Biochemist: What is the starting design, and how does it sit on its target?

The target is bacterial 7,8-dihydroneopterin aldolase: MEKITIKDIRLVGFHGLYDDEKKDGVNLGFDIELFFHNQINNNCDDIDQTINYVDVIDTVKRINSSDSFDLIETLCHKLLNEIMELYNPLKAIVKIRKFKLPIDTPLSFVEVEMTKENDV

The starting minibinder is: GRRYLIKAYLFVKFPGERFPRPILAAEEYVDDLDPATVREVRARLRAAAERVVAAYAALPGVTVRLNRVMRPRRVELQ

Structural biologist: The binder's strands and loops lie against the target's helices. Binder Tyr9, Phe11, Pro22 and Met70 surround target Leu86, while salt bridges reach target Asp48, Asp55 and Glu85. All structures and effects here come from prediction and may not reflect real binding.

Biochemist: After M70Q, does the binder attach better?

Structural biologist: Yes, it is predicted to. This loop methionine rested against target Leu86, Tyr87 and Asn88. Glutamine still touches Asn88 and hydrogen-bonds to the backbone of target Glu85 and Leu86, which probably explains the gain. This candidate becomes the parent sequence.

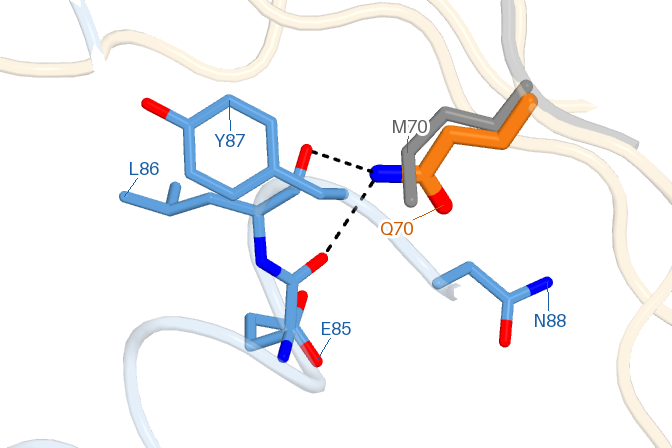
M70Q beside target Glu85, Leu86, Tyr87 and Asn88, with the old side chain gray, the new one orange and the target blue. Dashes in these pictures mark polar contacts in a single prediction; the text counts only contacts that most of the models share.

Biochemist: Up, down or flat: how do F11L, F19Y and N67I together affect binding?

Structural biologist: Up, in the prediction. On the first strand, Leu11 keeps target Asp55 but gives up phenylalanine's contacts with Leu86 and Tyr87. Loop residue Ile67 covers that hydrophobic pair, sacrificing asparagine's backbone hydrogen bond. Tyr19, like phenylalanine, lies against target Lys61 and Arg62. No single change can claim the credit, and all three enter the parent sequence.

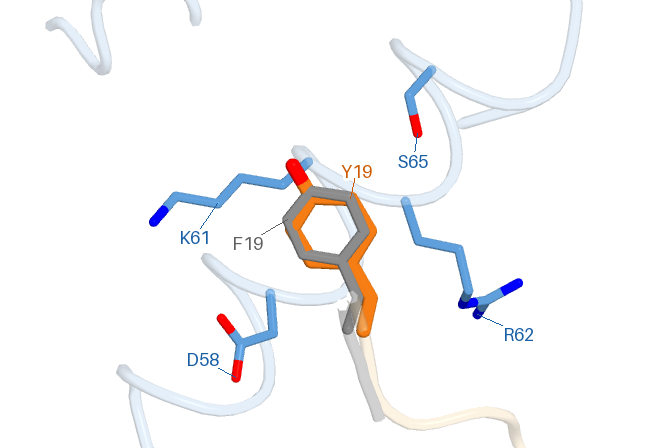
F19Y near target Asp58, Lys61, Arg62 and Ser65.

Biochemist: Could P22A, I67G and Q70P give a tighter hold?

Structural biologist: No, the expected hold is far looser, with no reliable placement on the target. All three original residues contact target Leu86. Alanine and glycine offer less surface and proline lacks glutamine's amide, so that patch may lose too much at once.

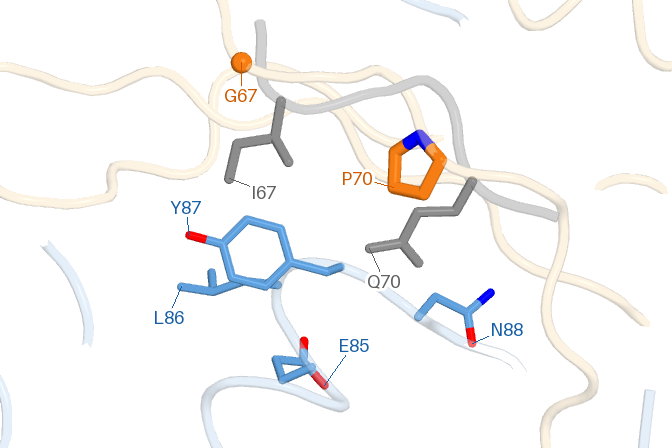
Q70P and I67G near target Glu85, Leu86, Tyr87 and Asn88.

Biochemist: Does V52E improve attachment?

Structural biologist: No, predicted attachment is about as before. Neither valine nor glutamate at this helix position keeps a contact with the target.

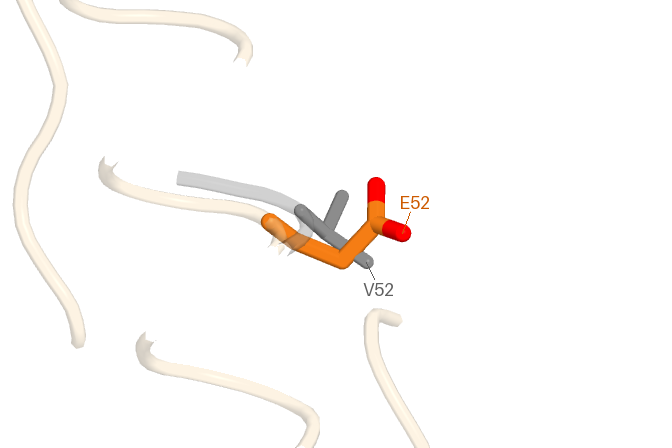
V52E, with no target residue close enough to show.

Biochemist: Is binding up, down or flat with I6V?

Structural biologist: Flat, as modelled. The change trims a methyl group from a first-strand residue that stays outside the interface.

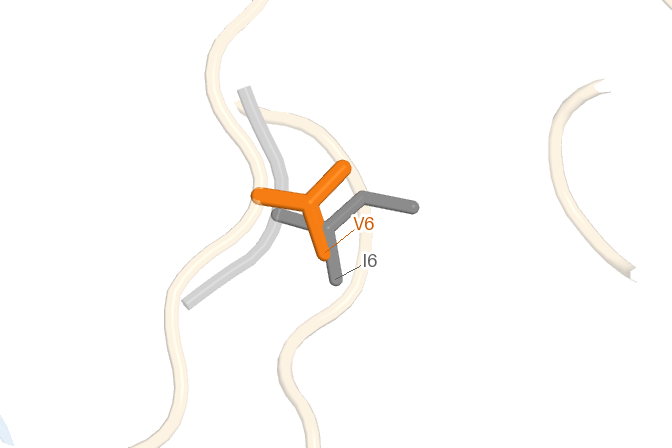
I6V, with no target residue nearby.

Biochemist: Could F14E, A36E and V52E tighten the hold?

Structural biologist: No, the computed hold stays similar. These loop and helix positions have no lasting target contact before or after, so the added charges apparently find no partner.

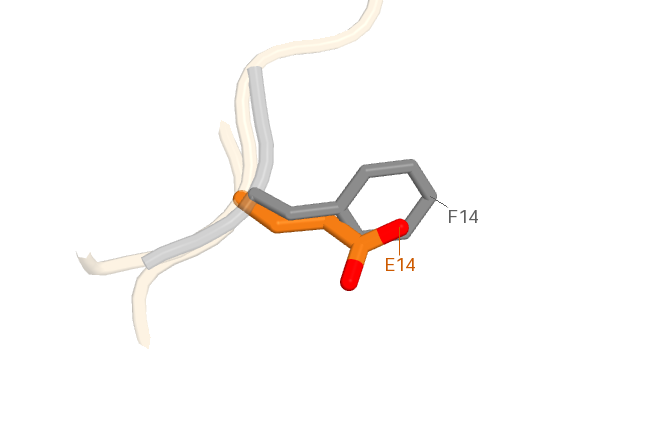
F14E, with no target residue in range.

Biochemist: Does the candidate with I6V, F14E and A36E attach better?

Structural biologist: No, it is expected to attach much as before. Again, none of the positions engages the target, and the parent sequence stands.

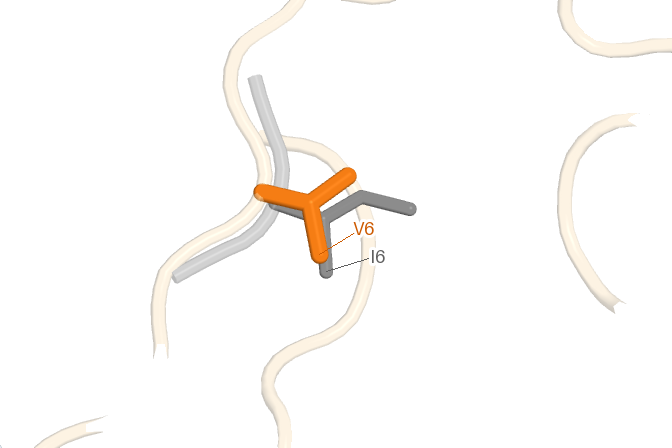
I6V in this candidate, with no target residue nearby.

Biochemist: Which way does binding go with Y9W, Y19L and Q70M?

Structural biologist: Far down, by prediction. Trp9 retains tyrosine's contacts with target Glu85 and Leu86, and Leu19 still meets target Lys61 and Arg62. Met70 forfeits glutamine's backbone hydrogen bonds, and binder Arg42 loses its salt bridge to target Asp48. Undoing M70Q plausibly contributes, but the other changes may too.

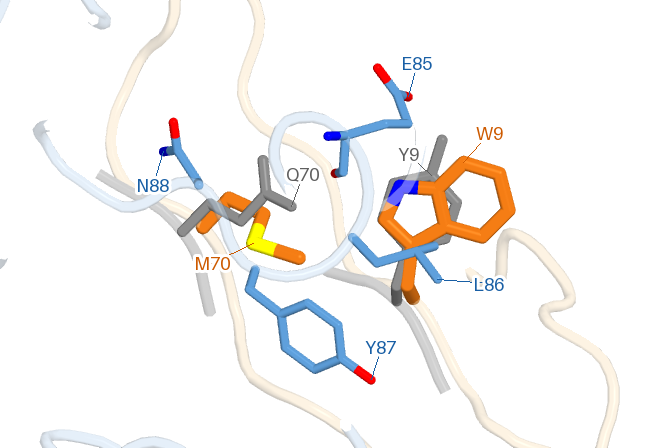
Q70M and Y9W beside target Glu85, Leu86, Tyr87 and Asn88.

Biochemist: Might K7R, L11I and Y19P give a firmer grip?

Structural biologist: No, the modelled grip is much weaker. Arg7 preserves the salt bridge to target Glu85, but Ile11 only grazes target Asp55, and Pro19 loses target Lys61 and Arg62. Binder Ile67 also slips off target Leu86, suggesting a poorer fit overall.

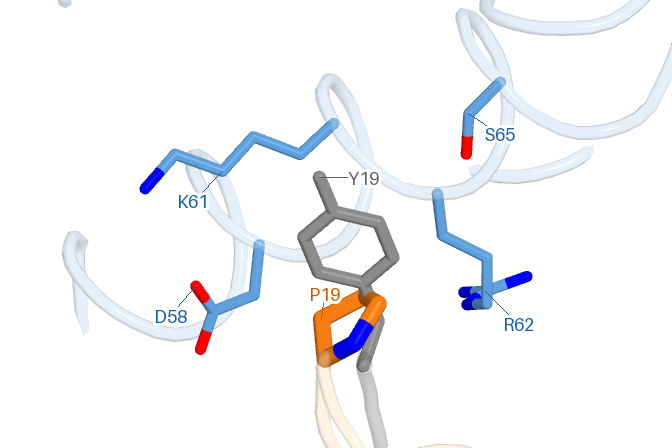
Y19P near target Asp58, Lys61, Arg62 and Ser65.

Biochemist: After Y19M, P22Q and I67F, is attachment better?

Structural biologist: No, predicted attachment is far poorer, with no trustworthy arrangement to inspect. In the parent sequence, Pro22 nestles against target Arg62 and Leu86, and Ile67 against Leu86 and Tyr87. Polar glutamine and bulky phenylalanine may fit badly there, though losing the ring at binder position 19 could also matter.

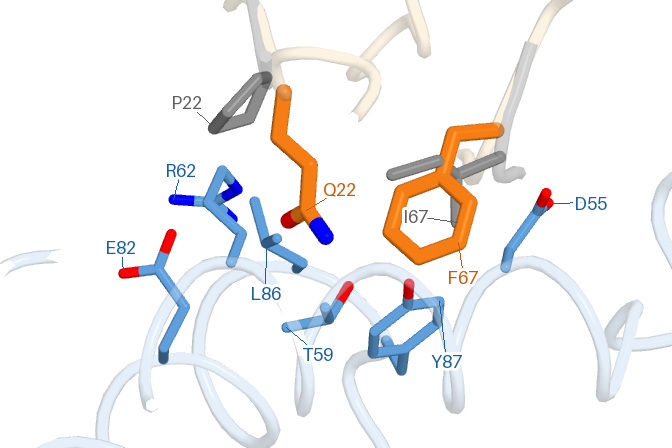
I67F and P22Q laid onto the parent sequence's pose, near target Asp55, Arg62, Leu86 and Tyr87.

Biochemist: Up, down or flat for R46Q, R65Y and R73Q?

Structural biologist: Sharply down in the prediction, and the binder's placement is uncertain. Arg46 only brushed target Asp48, but Arg65 and Arg73 formed salt bridges with target Asp55 and Glu85. Removing three positive charges probably suits this acidic surface poorly.

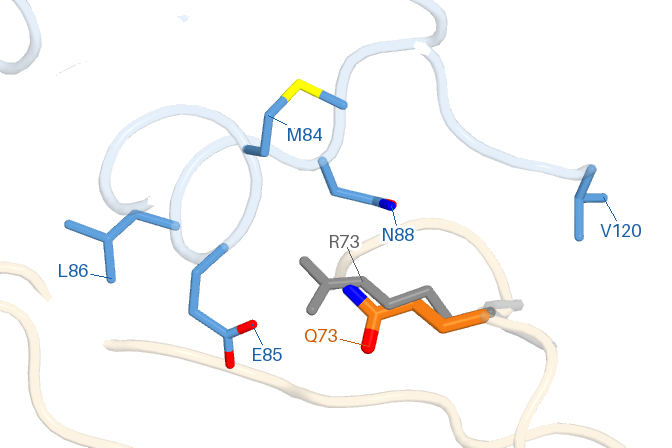
R73Q laid onto the parent sequence's pose, near target Met84, Glu85 and Asn88.

Biochemist: Could I6L, Y9L and L11G strengthen the hold?

Structural biologist: No, a far looser hold is expected. Leu6 stays outside the interface. Leu9 reaches target Leu86 but lacks the hydroxyl that bonded to Glu85, and Gly11 leaves target Asp55 altogether. Glycine may also destabilize the strand.

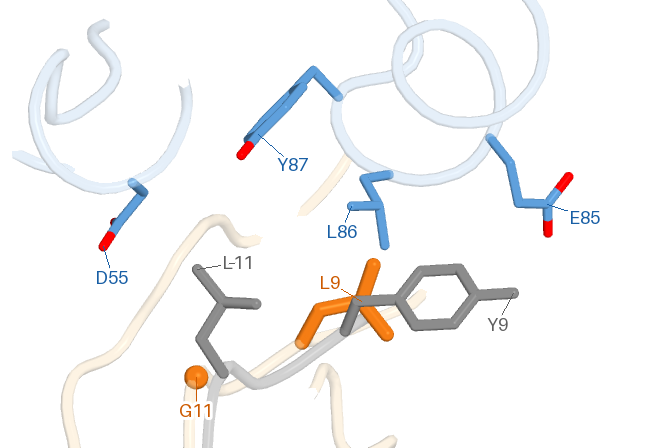
Y9L and L11G near target Asp55, Glu85, Leu86 and Tyr87.

Biochemist: Does the binder attach better with L11I, R71L and R73Y?

Structural biologist: No, it is predicted to attach less well. Ile11 again just skims target Asp55. Leu71 keeps the backbone hydrogen bond to target Asn88 but loses target His37. Tyr73 trades arginine's salt bridge and hydrogen bonds around target Glu85 for glancing contacts, probably a poor exchange.

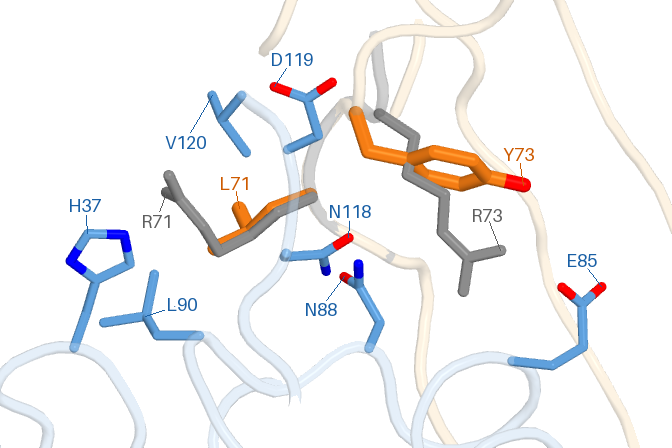
R73Y and R71L near target His37, Glu85, Asn88 and Asp119.

Biochemist: How does Y19P alone move binding?

Structural biologist: Down, as computed. Here proline retains target Lys61 and Arg62 and adds Asp58, so the contacts don't explain the drop. It may constrain the loop or cover those long side chains less well than an aromatic ring.

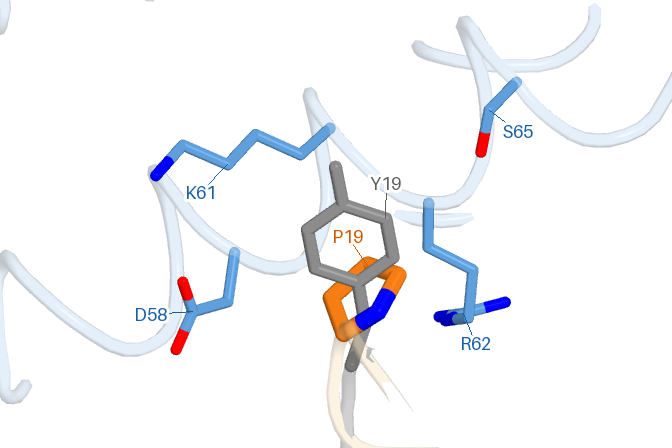
Y19P alone, near target Asp58, Lys61, Arg62 and Ser65.

Biochemist: Could A36E on its own give a tighter hold?

Structural biologist: No, the predicted hold is similar. This helix position stays clear of the target with either side chain.

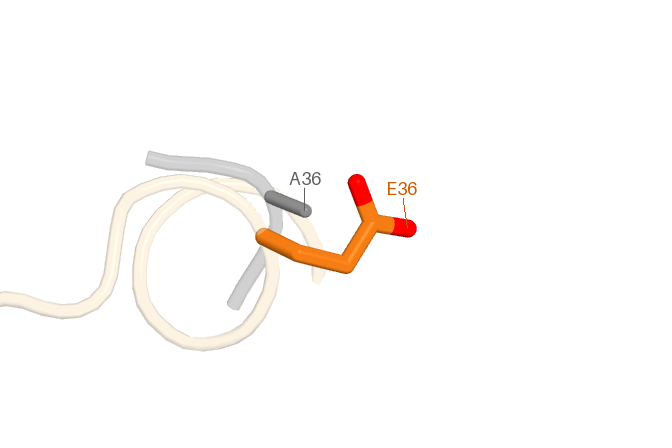
A36E, with no target residue close enough to show.

Biochemist: Does Y19F make for better attachment?

Structural biologist: No, modelled attachment is about the same. Both rings lie against target Lys61 and Arg62, so the hydroxyl seems dispensable. The earlier gain therefore more likely came from F11L, N67I or both.

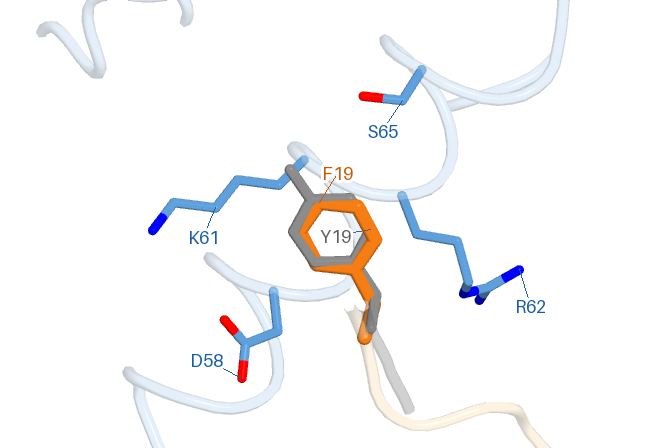
Y19F near target Asp58, Lys61, Arg62 and Ser65.

Biochemist: Is I67L up, down or flat for binding?

Structural biologist: Down, in the prediction. Leucine touches target Asp55 instead of Leu86 and Tyr87, and neighboring binder Arg68 loses its hydrogen bond to the Tyr87 backbone. The two isomers are similarly hydrophobic, so isoleucine's shape appears to matter.

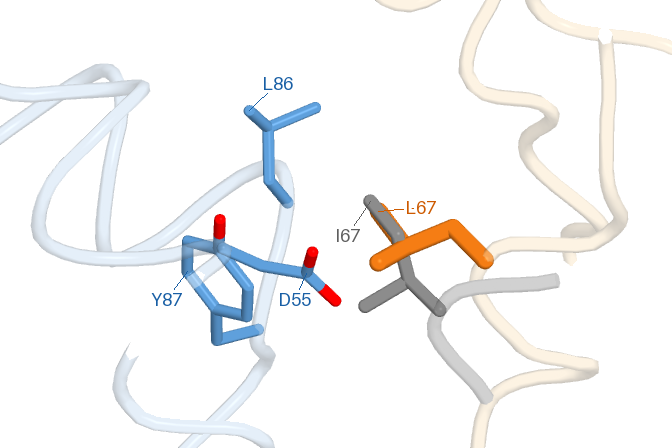
I67L near target Asp55, Leu86 and Tyr87.

Biochemist: Might L11A tighten the hold?

Structural biologist: No, the expected hold is looser. Alanine scarcely reaches target Asp55, and binder Ile67 loses target Leu86. That loss also appeared in the candidate with Gly11, hinting that leucine helps seat the neighboring loop.

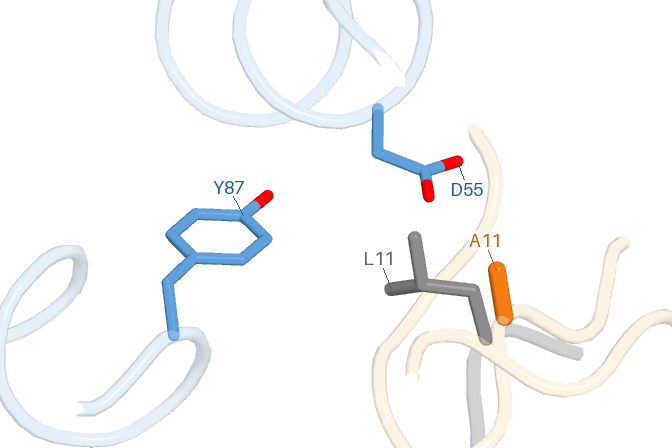
L11A near target Asp55 and Tyr87.

Biochemist: Which design is best overall?

Structural biologist: The parent sequence carrying M70Q, F11L, F19Y and N67I. Its interface is modelled with confidence, and it is predicted to bind far better than the start.

Its sequence is: GRRYLIKAYLLVKFPGERYPRPILAAEEYVDDLDPATVREVRARLRAAAERVVAAYAALPGVTVRLIRVQRPRRVELQ

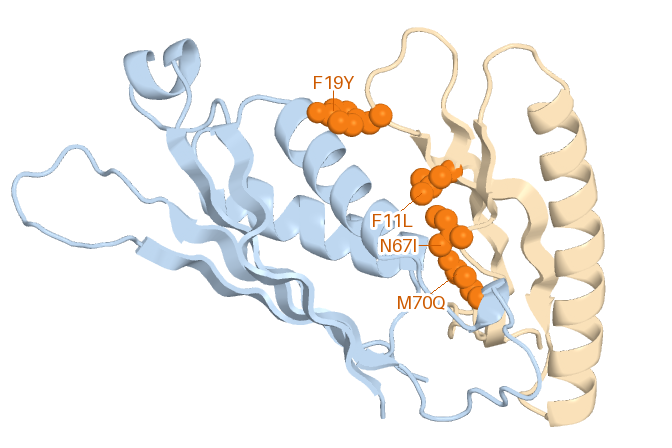
The final complex, with the target pale blue, the binder pale orange and side chains that differ from the start as orange spheres.

Biochemist: What does this target want from a binder?

Structural biologist: The predictions favor close hydrophobic cover of target Leu86 and Tyr87, ringed by polar contacts. On the binder, that means isoleucine at 67, leucine at 11 beside target Asp55, and glutamine at 70 to bond with the target's backbone. Position 19 suits tyrosine or phenylalanine against target Lys61 and Arg62.

They also favor keeping binder Tyr9, Pro22 and Arg71, and positive charges at 7, 65 and 73 facing target Glu85 and Asp55, though those positions only change in combinations. Avoid alanine at 11, proline at 19, leucine at 67 and stripping several interface arginines together. The changes at binder positions 6, 14, 36 and 52, outside the interface, make little predicted difference.